# Mutations in a minibinder against a HigA family antidote

The target was the addiction module HigA family antidote from Dyella.

Target sequence: MTAIRLDPQFQLDPTQRLRSPGDVLRDDYMLPAAMTATELARRTGLPLRQVRRVIHGEPIDAECAIRFAAVFRTTALYWMVLQVEFDMARERRRHLPGGLGVR

Starting binder sequence: MSSLNLILIFEKDDGSYLEIPPSESEEDVEKEFEEFGFSEKEIEFYLNLFKQIKKVVEYDNKKNQ

The predicted pose of the binder on its target:
Amino acid sequence: MTAIRLDPQFQLDPTQRLRSPGDVLRDDYMLPAAMTATELARRTGLPLRQVRRVIHGEPIDAECAIRFAAVFRTTALYWMVLQVEFDMARERRRHLPGGLGVR
Amino acid sequence: MSSLNLILIFEKDDGSYLEIPPSESEEDVEKEFEEFGFSEKEIEFYLNLFKQIKKVVEYDNKKNQ
Repeated sequence: MTAIRLDPQFQLDPTQRLRSPGDVLRDDYMLPAAMTATELARRTGLPLRQVRRVIHGEPIDAECAIRFAAVFRTTALYWMVLQVEFDMARERRRHLPGGLGVR
Repeated sequence: MSSLNLILIFEKDDGSYLEIPPSESEEDVEKEFEEFGFSEKEIEFYLNLFKQIKKVVEYDNKKNQ
């Protein structure tokens, strides 16, 4: 099993690793701001379909991270760290007996 | 030095590891992954993650200037 680690000052708490970037986006940023997927698409310039896919758990890339950072006044690295940590947690589950792996 | 102080650490179950800064070239990183013993599928996956991290670090560093 392979792990990717960041400098300790950038490590997320363990419960953050269980949520996709889309979960964090929806629950921690959009809901508190009463922001719809349509409004987020407008503010980021991302296609609405892509915003909806991200909210439902599709992986983000650097472009998404950059655009979310601009809208929510975070670093772009913050969003990529969320994705990396979520992906690594998923890979760990796939290697365990009874894991939820779809190739 | 910017506000980001990042290094990527790739660790195996046996405790061996690579330390790769985001400034490293994609070509050098790919070779290091091969020498470390990652499979072709693993290299494809981790190289893509490295590329994405590199892009966002470059963006953030420009914003901090």

All structures and binding outcomes here were predicted, with no experimental measurements behind them.

## L6V

Against the starting sequence, L6V had the advantage in predicted binding. On the binder's strand, leucine had touched target L6 and L77, whereas valine met target I4. The pose shifted, and binder N5 gained a backbone hydrogen bond with target T2. Valine favors strands and may have encouraged a better alignment of the two chains. This mutant became the parent sequence.

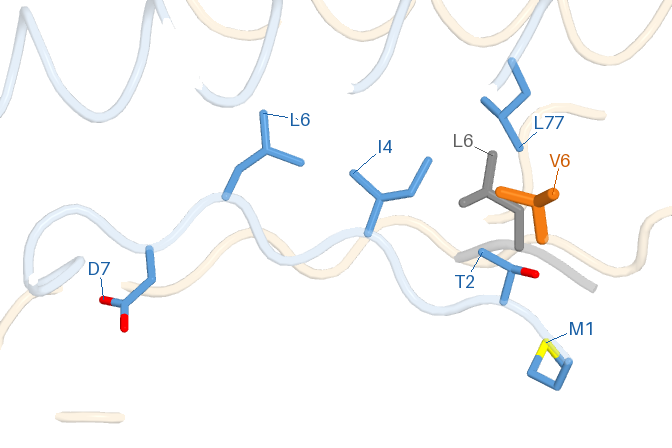
L6V is shown with the old side chain in gray, the new one in orange, and target residues including I4, L6 and L77 in blue. Each close-up shows one of several predicted models, with close polar atoms joined by dashes; some don't hold up in repeat predictions, and the text doesn't count them.

## M1Q, D13P and L49F

Together, M1Q, D13P and L49F gave a predicted improvement and were carried forward. Binder position 1 made no lasting contact either way, while P13 settled against target P8, which aspartate had only grazed. On the binder's second helix, F49 kept leucine's contacts with target L6 and V84 and added M80 and V81. The ring plausibly filled this hydrophobic patch better, although this mutant could not separate the three effects.

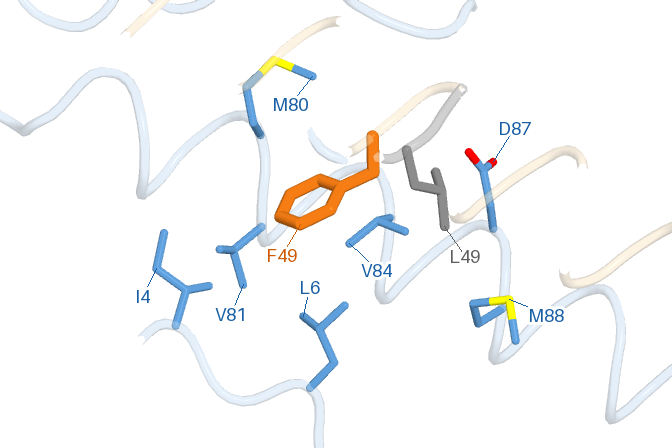
L49F is shown with target L6, M80, V81 and V84.

## V56A

As a variant of the parent sequence, V56A was predicted to bind about equally well, and it was not kept. Valine had touched target A62 and A76; alanine touched A76 and M80, and binder V57 reached target L77. The exchanged nonpolar contacts may have balanced out.

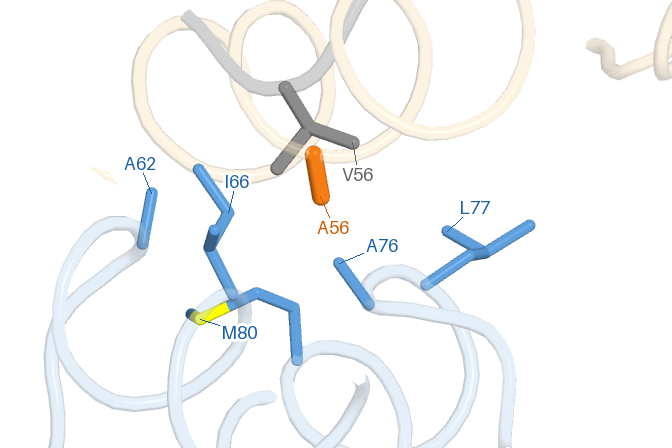
V56A is shown with target A62, A76, L77 and M80.

## I7S, I9W and Q52F

According to the model, I7S, I9W and Q52F together likely diminished binding greatly, and they were discarded. Binder I7 and I9 had formed backbone hydrogen bonds with target T2, I4 and L6. In a shifted pose, S7 and W9 paired instead with G101 and G99, at the other end of the target chain. Binder F52 also lacked glutamine's hydrogen bond to the backbone of target A62. Either disruption could have contributed.

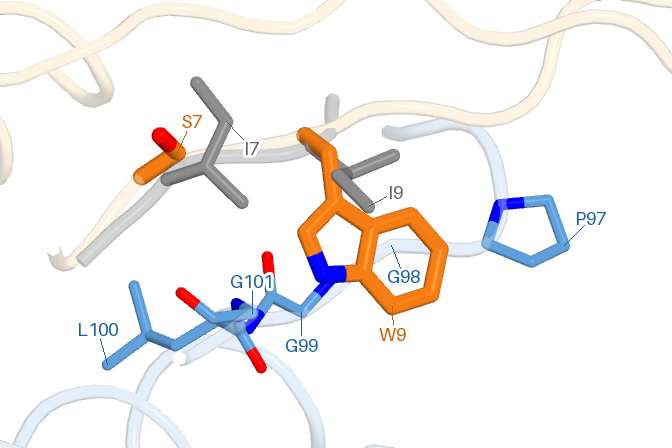
I9W and I7S are shown with target G99, L100 and G101, with the old binder laid onto the new pose.

## E42H, F45Y and Y59L

Against the mutant carrying E42H, F45Y and Y59L, the parent sequence had the predicted advantage and was retained. Binder H42 still touched target M88 but lost glutamate's salt bridge to target R92. Binder Y45 and L59 kept their predecessors' partners. The missing charge pair was a plausible cause, though no mutation was isolated.

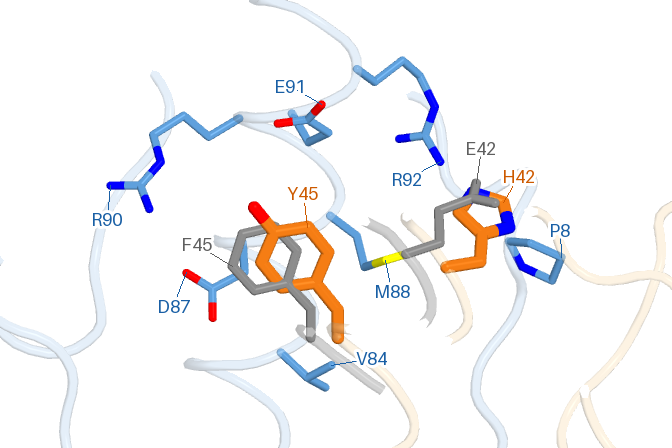
F45Y and E42H are shown with target D87, M88, E91 and R92.

## K41H

K41H was a probable wash in predicted binding, so lysine stayed. Lysine had rested against target E91, and histidine formed a hydrogen bond to the same residue. One polar partner apparently served about as well as the other.

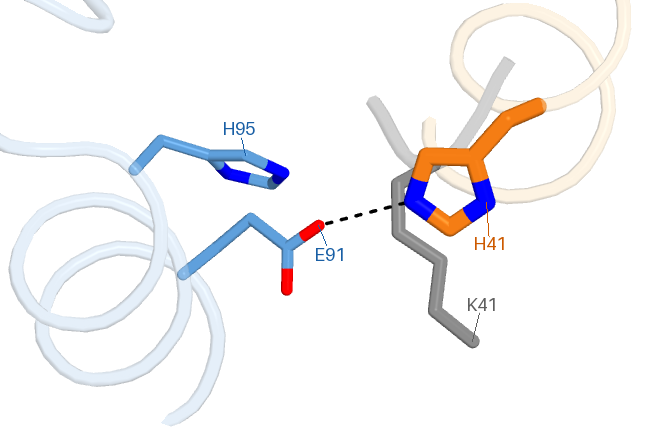
K41H is shown with target E91 and H95.

## E42F

E42F made a far weaker predicted binder than the parent sequence and was dropped. Phenylalanine gave up the salt bridge to target R92 and the contact with M88, touching target P8 instead. The salt bridge between binder E11 and target R5 also disappeared. A nonpolar contact seemingly could not replace these charge pairs.

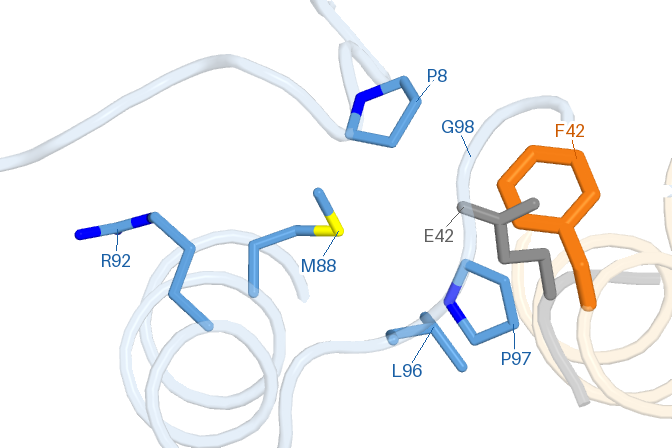
E42F is shown with target P8, M88 and R92.

## F10Y

In the model, F10Y likely weakened binding severely, and phenylalanine was retained. Both rings lay against target L6, and the only contact lost was between binder P13 and target P8. The contacts did not explain so large a cost for one added hydroxyl.

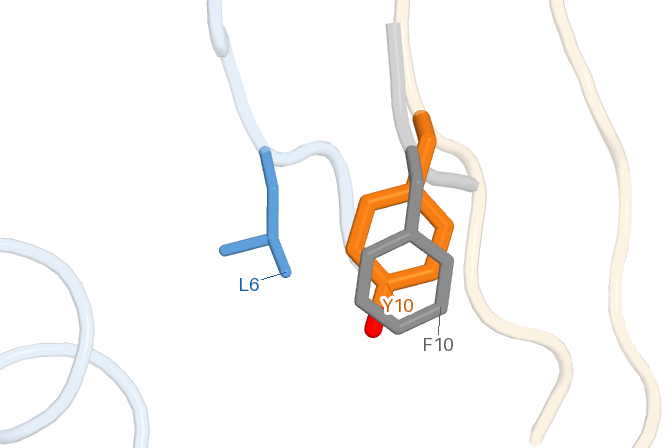
F10Y is shown with target L6.

## F49Y

F49Y roughly tied with the parent sequence in predicted binding and was not adopted. Tyrosine kept target L6 and V84 but traded M80 and V81 for D87 and M88, forming a hydrogen bond to D87. The new interactions may have offset the lost hydrophobic packing.

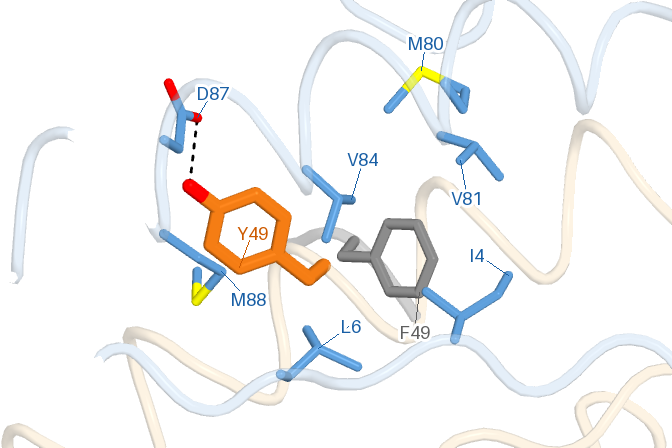
F49Y is shown with target L6, M80, V81, V84, D87 and M88.

## Q52N

Q52N brought a predicted improvement on the target and entered the parent sequence. Asparagine preserved the contacts with target D61 and M80 and the hydrogen bond to the A62 backbone, while adding packing against A62. Elsewhere, binder P13 reached target L12. The shorter amide perhaps allowed a closer fit with the same hydrogen bond.

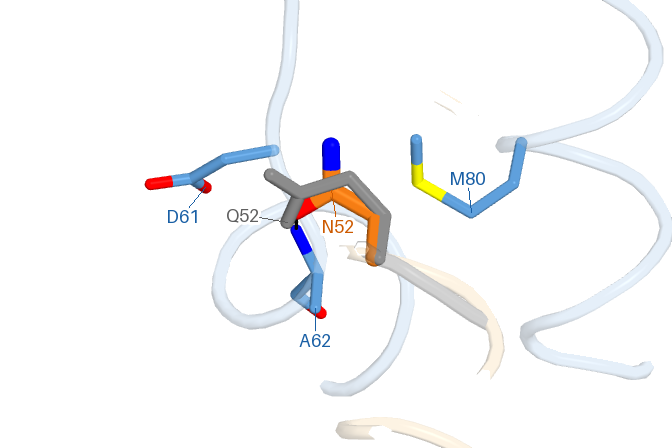
Q52N is shown with target D61, A62 and M80.

## V6A

As a variant of the new parent sequence, V6A was a much weaker predicted binder and was set aside. Valine had packed against target I4, whereas alanine only brushed M1, T2 and I4. Binder L4 and P13 also lost target contacts. Alanine was probably too small, and too poor a strand former, to steady this segment.

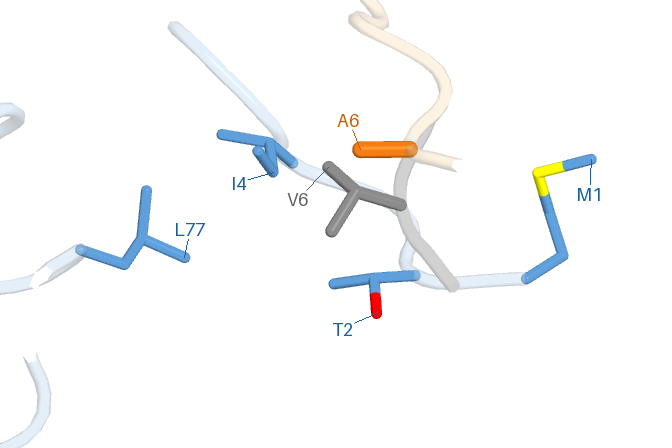
V6A is shown with target M1, T2, I4 and L77.

## N5E, V6M and F38Y

By the model's account, N5E, V6M and F38Y together likely reduced binding sharply, and none was kept. Binder E5 retained the backbone hydrogen bond with target T2 but lost contact with target M1. Binder M6 touched target T2 in place of I4, while position 38 hardly reached target R92 with either ring. Losing I4 echoed V6A, but the blame could not be assigned to one mutation.

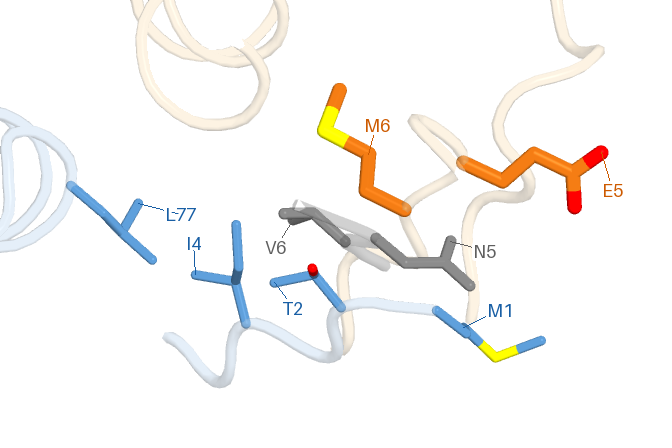
V6M and N5E are shown with target M1, T2 and I4.

## E42W

Between E42W and the parent sequence, predicted binding heavily favored the parent, which stayed. Tryptophan lost the salt bridge to target R92 and only skimmed P8, M88, E91 and H95. The pose shifted, and binder E11 lost its bridge to target R5 and approached the like-charged target D7. As with E42F, a bulky neutral ring seemed a poor substitute for an acid facing arginine.

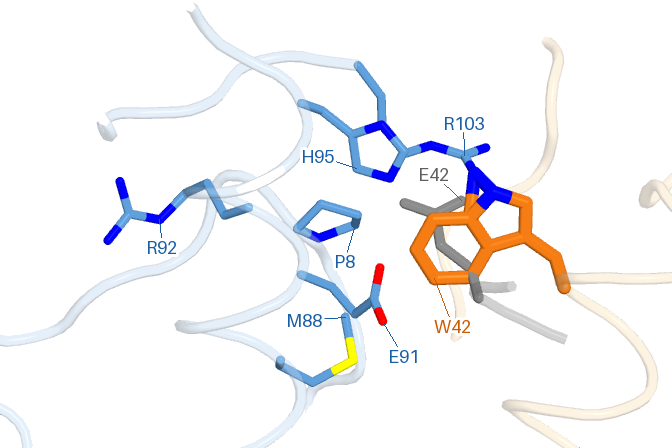
E42W is shown with target P8, M88, E91, R92 and H95.

## F49L

F49L was a predicted impairment and was not carried forward. Phenylalanine had packed against target L6, M80, V81 and V84; leucine, in a shifted pose, made only glancing contact with L6, V84 and D87. This reversal isolated position 49 and supported the inference that the ring had contributed to the earlier triple mutant's gain.

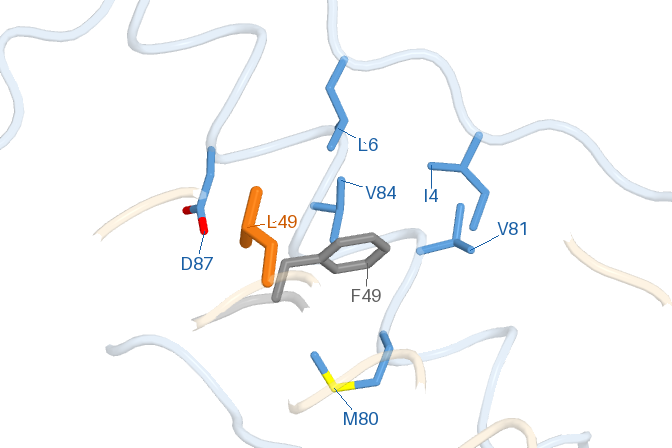
F49L is shown with target L6, M80, V81 and V84.

## L8Y

L8Y was computed to be a far weaker binder than the parent sequence, so leucine remained. Both side chains touched target I4. With tyrosine, binder L4 and P13 lost their target contacts, while binder K55 and V56 gained some. The larger ring may have unsettled both ends of the strand, although its own contact offered no explanation.

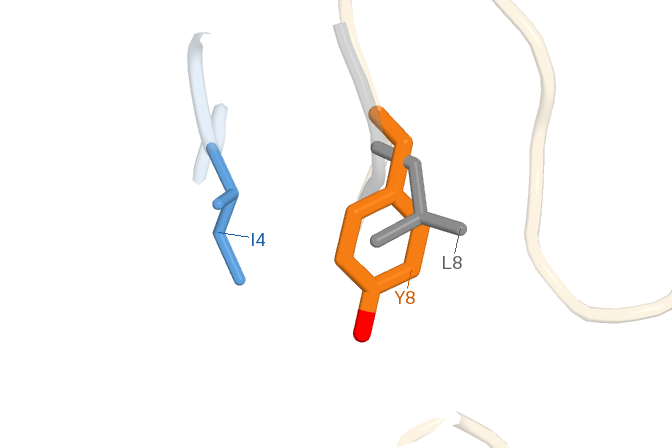
L8Y is shown with target I4.

## I9E

From what the model showed, I9E likely diminished binding greatly, and it was discarded. Glutamate kept the backbone hydrogen bonds with target I4 and L6 and the contact with R5, even adding a salt bridge to R5. However, binder E11 came close to the like-charged target D7, and contacts with target P8 and L77 were lost. Isoleucine's nonpolar bulk and strand preference may have mattered more than the added charge pair.

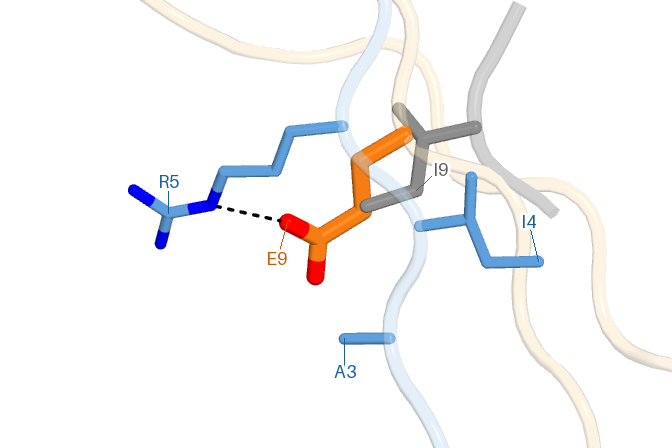
I9E is shown with target A3, I4 and R5.

## The final design and what the target favored

The best design carried M1Q, L6V, D13P, L49F and Q52N. Its predicted binding was far better than that of the starting sequence, and its interface was modelled with confidence.

Final binder sequence: QSSLNVILIFEKPDGSYLEIPPSESEEDVEKEFEEFGFSEKEIEFYLNFFKNIKKVVEYDNKKNQ

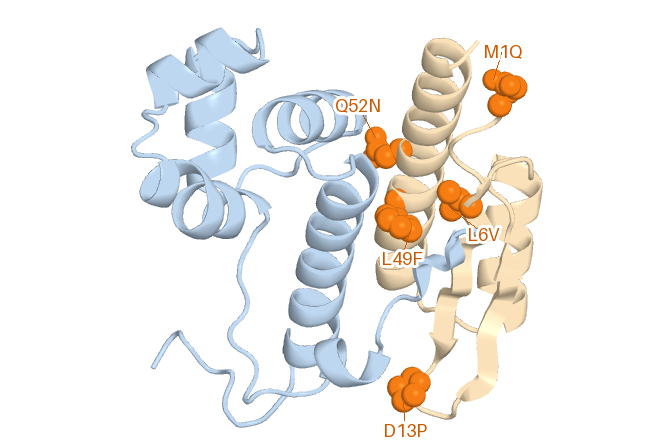
The final complex is shown with the target in pale blue, the binder in pale orange, and side chains that differ from the start as orange spheres.

The predictions favored a binder strand paired with the target's N-terminal segment through the backbones of binder N5, I7 and I9. Along this strand they favored nonpolar side chains of particular sizes: V6 and L8 against target I4, I9 against target R5, and F10 against target L6. Binder E11 added a salt bridge to target R5, and binder P13 rested on target P8 and L12.

On the binder's second helix, the predictions favored an acid at position 42 for target R92, an aromatic ring at 49 for the patch around target L6 and V84, and a short amide at 52 for the backbone of target A62. Binder F45, Y46, I53 and Y59 supplied further packing, while positions 41 and 56 tolerated the substitutions tried.

The predictions argued against aromatic rings at binder position 42, leucine at 49, leucine or alanine at 6, tyrosine at 8 or 10, and glutamate at 9, even though that glutamate made a new salt bridge.